Redesigning an antibody against a DUF2087 protein

The starting design is an antibody Fv that sits against a DUF2087 domain-containing protein, with loops from its heavy chain (HC) and light chain (LC) spread over a patch of helices, strands and loops. All structures and binding outcomes here are computed predictions, not experimental measurements.

Target sequence: MEDNKMTESEMKFRDATIRNFFDKEGRLKSIPGQKKKKLVLLEHLISKLNAENQYTEKEINAFIKQYHDDFCTIRREFIVQGFMDREDNMYRINGREMWTKWEELK

Starting design: VH: EVQLVESGGGLVQPGGSLRLSCATSGYISKLARIHWMRQAPGKGLEWVAGIRPGDSRKSHNQRFMDRFTISVDKSTSTAYMQMNSLRAEDTAVYYCARNVYSAEDYYLKGFDVWGQGTLVTVSS VL: DIQMTQSPSSLSASVGDRVTITCRASQDIDDELNWYQQKPGKAPKLLIYYASRLQSGVPSRFSGSGSGTDYTLTISSLQPEDFATYYCQQNNNSPRTFGQGTKVEIK

Numbering runs sequentially along each chain, without an antibody scheme. Binder residues carry HC or LC, and all others belong to the target.

HC R33, HC R52 and HC R57 form salt bridges to an acidic stretch of strand containing D85 and E87, while LC D30 and LC E32 pair with the intervening R86. HC K30 and HC D55 lie against M98. HC L31 and the tyrosines of CDR-H3 cover the region from R76 to G82, and the backbone of LC S94 hydrogen-bonds to D88. Each design is compared with the baseline, meaning the best design so far.

LC S52, in CDR-L2, has no lasting contact with the target. Would S to D at position 52 hurt binding? No, it is predicted to have no real effect. The aspartate finds no steady partner either, which probably explains why the added charge matters so little. The starting design remains the baseline.

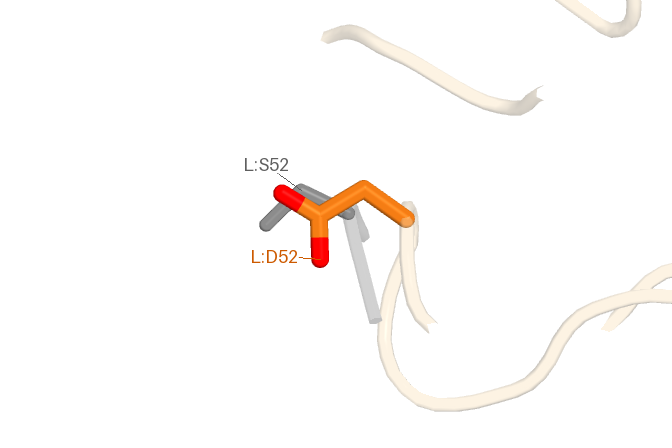
S to D at LC position 52, with the old side chain gray and the new one orange; target residues, blue in close-ups, are too distant to appear here. The close-ups each come from a single predicted structure, whose polar contacts are dashed; the text counts only contacts that most of the models share.

LC N92, in CDR-L3, only brushes R86, D88 and N89. Does N to G at position 92 help or harm? Neither, really, in the prediction, so it is not kept. Glycine just grazes D88, and LC D30 loses its salt bridge to R86, suggesting that this bridge is dispensable.

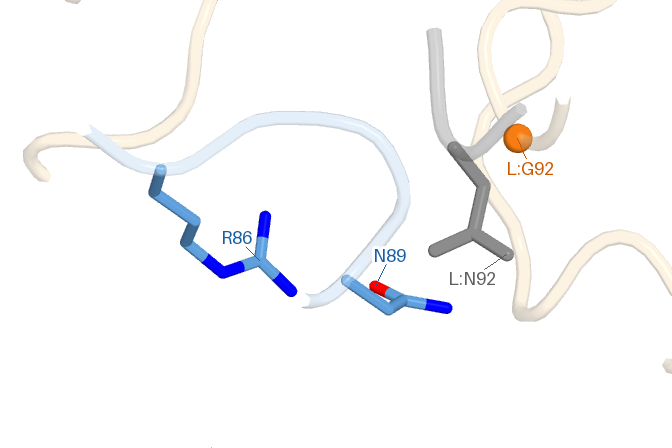
N to G at LC position 92, with target R86 and N89.

HC K30, in CDR-H1, rests on M98 and hydrogen-bonds to the backbone of E97, M98 and W99, close to the like charge of K101. Would a design with K to T at position 30 outcompete the baseline? No, it is expected to lose. Threonine scarcely reaches M98. The lost hydrogen bonds apparently outweigh any relief from repulsion.

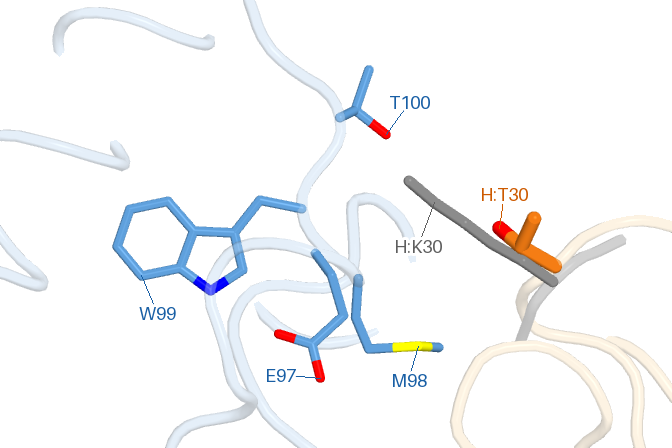
K to T at HC position 30, with target E97, M98, W99 and T100.

HC D55, in CDR-H2, lies against M98 near the similarly negative E97. Which binds more strongly, D to M at position 55 or the baseline? The baseline, by a large predicted margin. The design has no reliable bound position, so contacts cannot explain the loss. Perhaps the aspartate helps shape its loop.

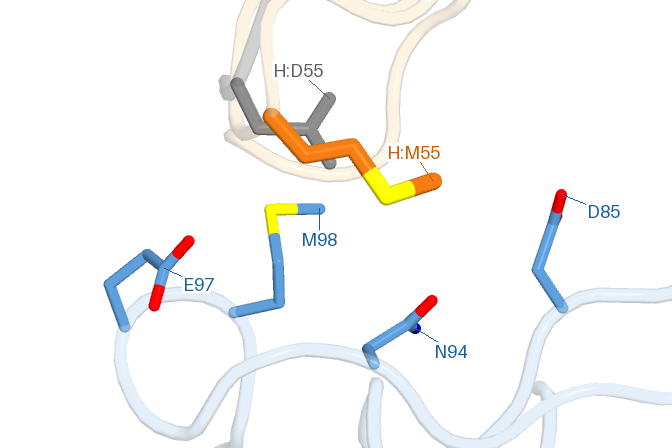
D to M at HC position 55, with target D85, N94, E97 and M98.

HC R52, also in CDR-H2, forms a salt bridge with D85, hydrogen-bonds to N94 and leans on M98. Would R to S at position 52 hurt binding? Yes, it is predicted to hurt badly. The antibody can no longer be placed with confidence, and serine is presumably too short to reach those partners.

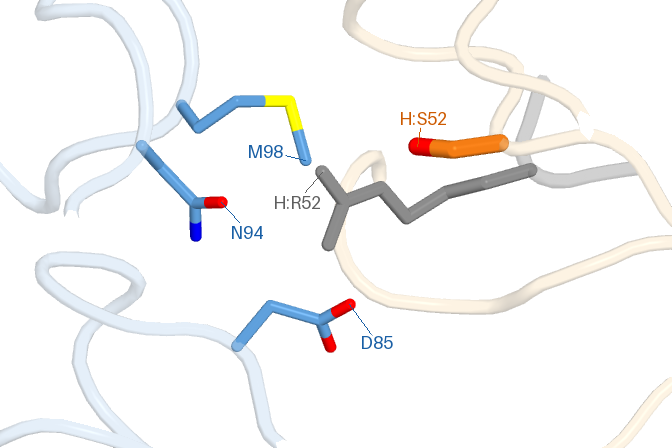
R to S at HC position 52, with target D85, N94 and M98.

HC L108, in CDR-H3, makes no consistent target contact. Does L to E at position 108 help or harm? It is predicted to help, and this design becomes the baseline. The glutamate only skims R86. Elsewhere, HC Y106 gains packing and a hydrogen bond with E77, and HC R52 settles against D85, while HC L31 leaves V80 and LC D30 loses its bridge to R86. A negative charge near R86 may be favorable, or the loop may sit better; the contacts do not settle which.

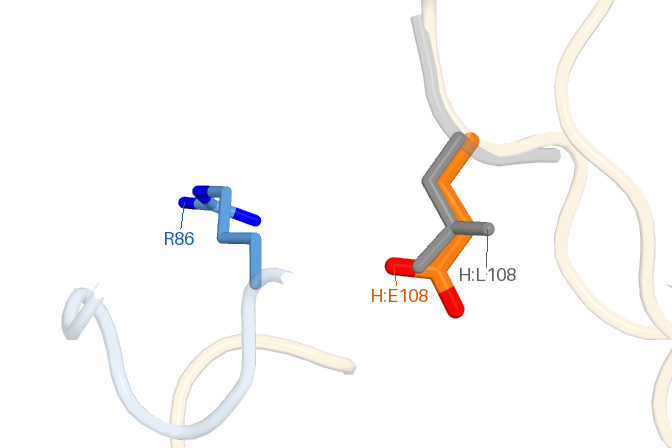
L to E at HC position 108, with target R86.

In this baseline, HC R52 lies against D85 and M98 and keeps its bonds to D85 and N94. Would R to I at position 52 outcompete it? No, it is expected to lose heavily. Isoleucine makes only glancing contact with D85 and M98. A hydrophobic side chain seems a poor answer to a charged, polar site.

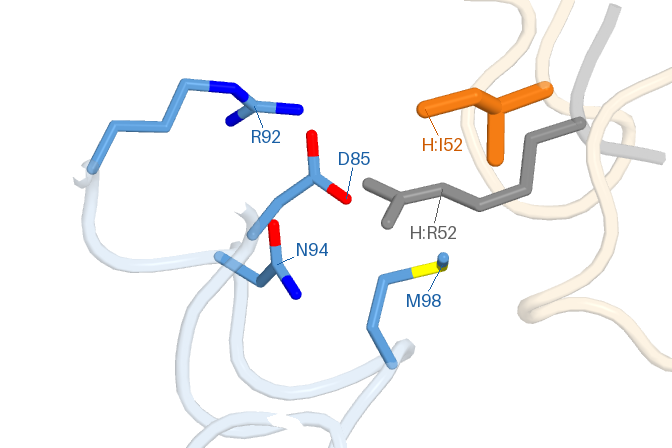
R to I at HC position 52, with target D85, R92, N94 and M98.

R to K at HC position 52 puts a different positive group in place of the arginine that meets D85, N94 and M98. Which binds more strongly? The baseline, according to the prediction. Lysine keeps the D85 salt bridge and M98 contact, and HC E108 gains a bridge to R86, but the N94 hydrogen bond and the packing against D85 disappear. Charge appears to do only part of the work of arginine's broad, flat tip.

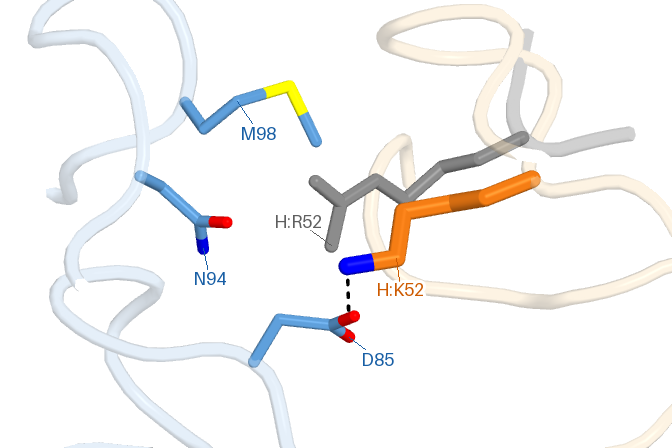
R to K at HC position 52, with target D85, N94 and M98.

HC R57, in CDR-H2, now bridges to D85 and rests against R92 despite their shared positive charge. Would R to Y at position 57 hurt binding? Yes, it is predicted to. Tyrosine stays against R92 and hydrogen-bonds to it and E87, while LC N92 gains a hydrogen bond to R86. These additions seemingly fail to repay the lost salt bridge.

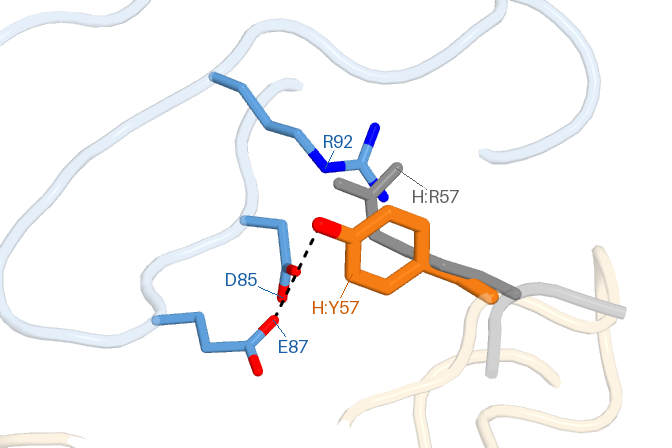
R to Y at HC position 57, with target D85, E87 and R92.

HC Y107, in CDR-H3, lies along R76 and hydrogen-bonds to it. Does Y to K at position 107 help or harm? It harms predicted binding. Lysine trades R76 for a salt bridge with E57, near the positive R86. Other contacts shuffle too, with HC Y101 gaining a hydrogen bond to D85 and HC Y106 losing its own to E77. Leaving R76 and approaching a like charge probably cost more than the new bonds return.

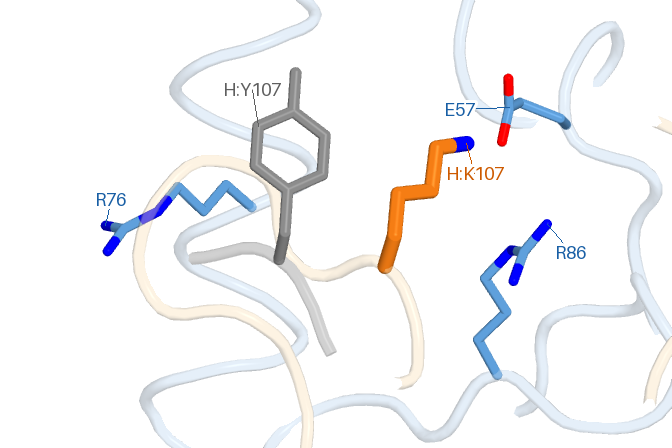
Y to K at HC position 107, with target E57, R76 and R86.

HC Y101, in the same loop, covers the hydrophobic helix residues I79 and V80. Would Y to T at position 101 outcompete the baseline? No, the prediction has it losing. Threonine hardly meets I79, HC Y106 lets go of E77, and HC Y107 no longer presses against R76. The ring may both cover the helix and position its neighbors.

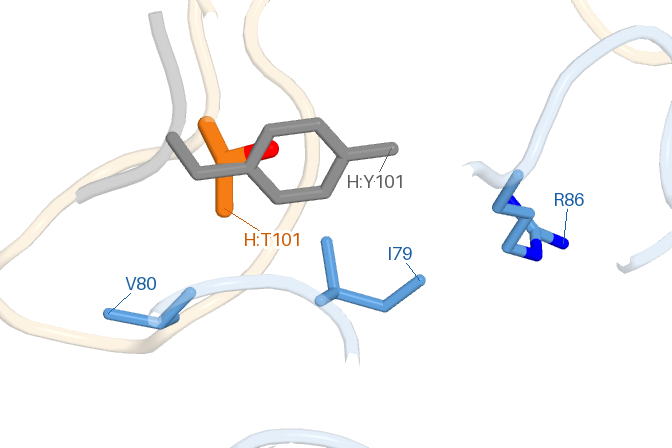
Y to T at HC position 101, with target I79, V80 and R86.

HC L31, in CDR-H1, sits against G82. Which binds more strongly, L to N at position 31 or the baseline? The baseline is computed to be stronger. Asparagine exchanges that packing for a hydrogen bond to the V80 backbone. A polar group must shed water to make such a bond, which may make this a poor trade.

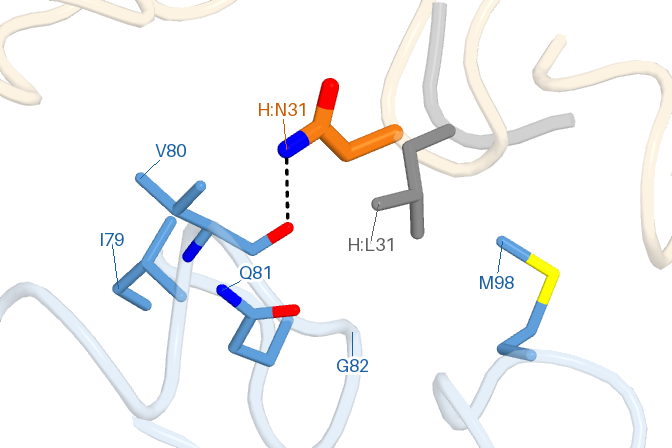
L to N at HC position 31, with target I79, V80, Q81, G82 and M98.

Would Y to Q at HC position 101, replacing the ring over I79 and V80, hurt binding? Yes, it is expected to. Glutamine retains I79 and hydrogen-bonds to the R86 backbone, and LC D30 and LC N92 gain bonds to N89. Yet V80 is released, and the neighboring tyrosines lose the same contacts as with threonine, again suggesting that the ring supports the loop.

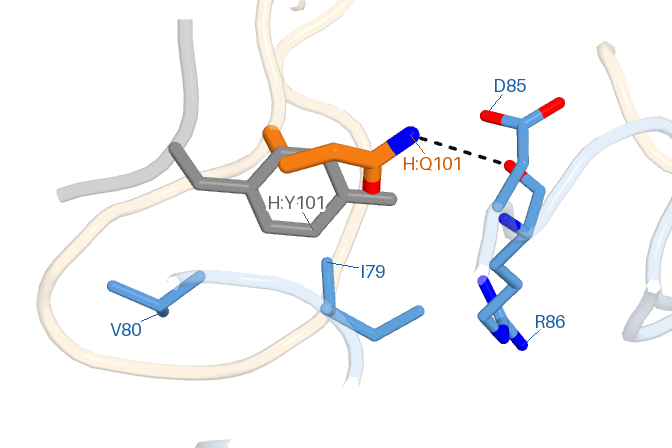
Y to Q at HC position 101, with target I79, V80, D85 and R86.

R to N at HC position 52 offers an amide where arginine engages D85, N94 and M98. Does it help or harm? It harms predicted binding severely, and no trustworthy arrangement of the complex emerges. Asparagine can hydrogen-bond, but likely lacks the necessary reach and charge.

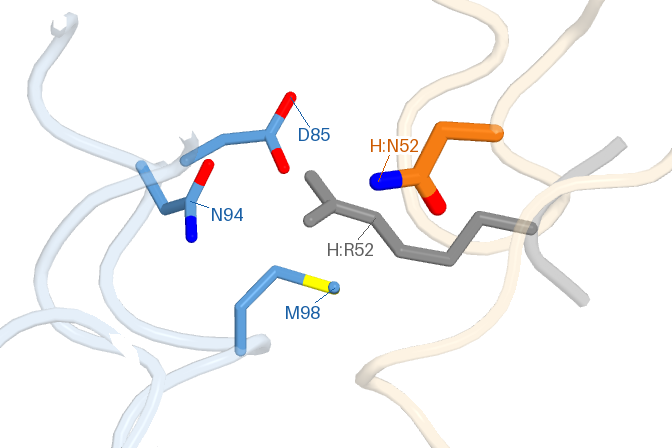
R to N at HC position 52, with target D85, N94 and M98.

Would R to F at HC position 52, presenting a ring to the same D85, N94 and M98, outcompete the baseline? No, it is predicted to fall far behind. Its placement is too uncertain to read contacts from, but bulk and flatness apparently cannot stand in for positive charge.

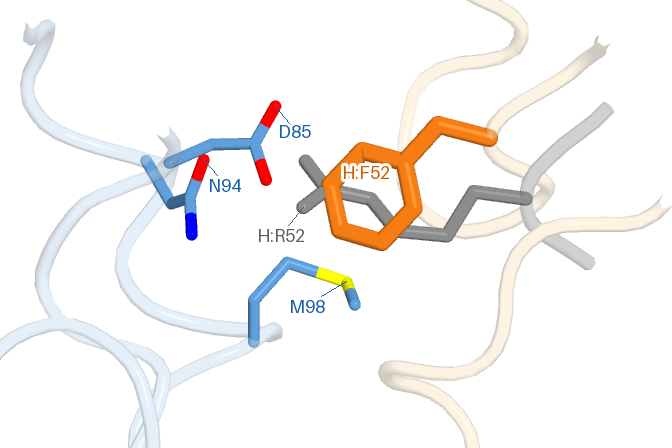
R to F at HC position 52, with target D85, N94 and M98.

Y to D at HC position 101 puts an acid in place of the ring on I79 and V80. Which binds more strongly? The baseline, by a wide computed margin, and the design finds no convincing fit. Beyond removing the ring, aspartate would bring charge to a hydrophobic patch, which may be why it fares worse than threonine or glutamine.

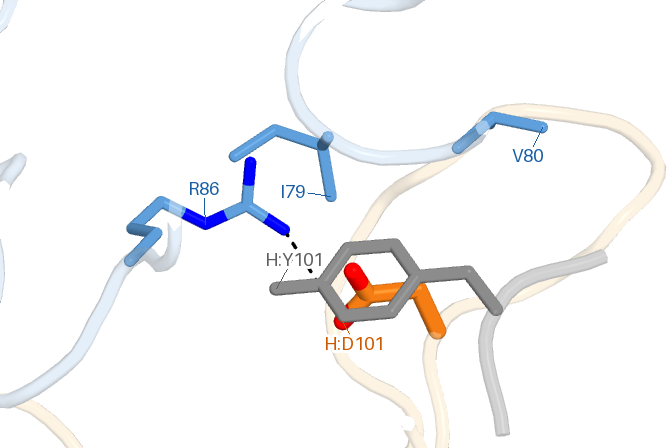
Y to D at HC position 101, with target I79, V80 and R86.

HC R57 pairs with D85 and lies alongside R92. Would R to M at position 57 hurt binding? Yes, the prediction says so. Methionine touches D85 without a salt bridge, while LC N92 gains hydrogen bonds to R86 and the N89 backbone. As with tyrosine, the missing positive charge is the likely cause.

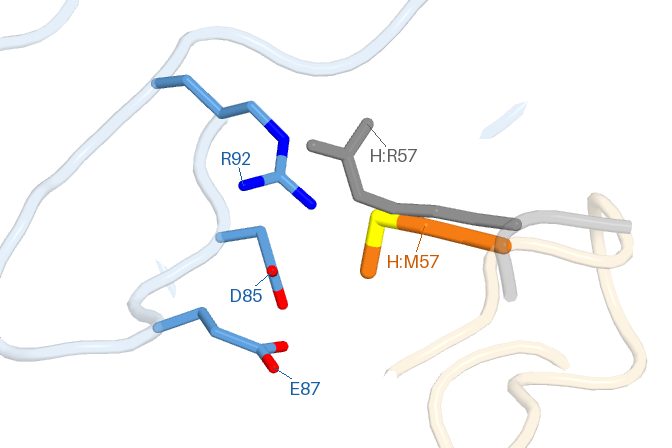
R to M at HC position 57, with target D85, E87 and R92.

LC N93, in CDR-L3, makes only faint contact with D88. Does N to M at position 93 help or harm? It is predicted to help, and the substitution is kept. Methionine lies against D88, and LC S94 adds a hydrogen bond to that residue alongside its existing backbone bond. The longer side chain plausibly seats the two loops more snugly together.

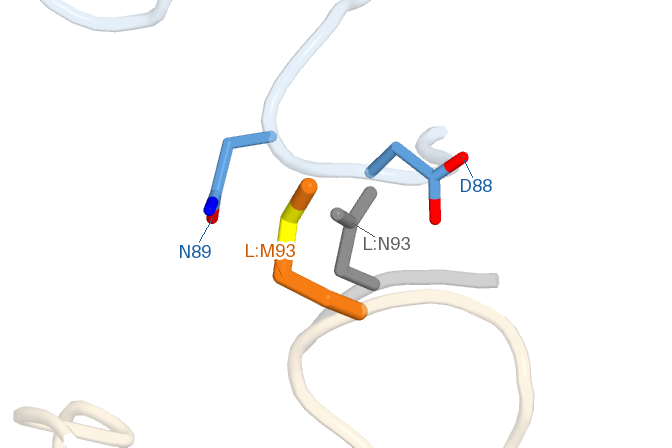
N to M at LC position 93, with target D88 and N89.

The best design overall therefore carries L to E at HC position 108 and N to M at LC position 93. It is predicted to bind better than the start, with moderate confidence in the modelled interface.

Final design: VH: EVQLVESGGGLVQPGGSLRLSCATSGYISKLARIHWMRQAPGKGLEWVAGIRPGDSRKSHNQRFMDRFTISVDKSTSTAYMQMNSLRAEDTAVYYCARNVYSAEDYYEKGFDVWGQGTLVTVSS VL: DIQMTQSPSSLSASVGDRVTITCRASQDIDDELNWYQQKPGKAPKLLIYYASRLQSGVPSRFSGSGSGTDYTLTISSLQPEDFATYYCQQNNMSPRTFGQGTKVEIK

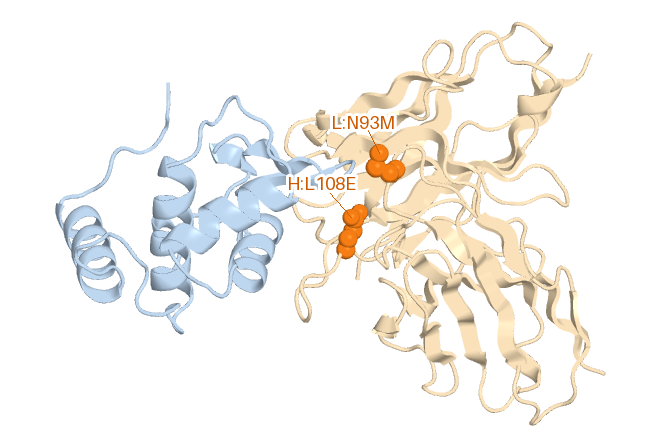
The final complex, with the target pale blue, the binder pale orange and the substituted side chains as orange spheres.

What does this target want from a binder? The predictions favor long, positive side chains facing D85 and E87. Arginine at HC position 52 stands out, since lysine falls short and every uncharged replacement tried does far worse. Arginine is also preferred at HC position 57. Along the helix, the predictions favor tyrosine at HC position 101 over I79 and V80, tyrosine at HC position 107 against R76, and a nonpolar leucine at HC position 31 beside G82. Around M98, they favor keeping HC K30 and especially HC D55, despite the like charges nearby.

The predicted gains come from positions that start with little contact: glutamate at HC position 108 near R86, and methionine at LC position 93 against D88. The substitutions to avoid are those that shorten or neutralize the established charged contacts, put an acid on the hydrophobic patch, or give up close packing for a new polar bond.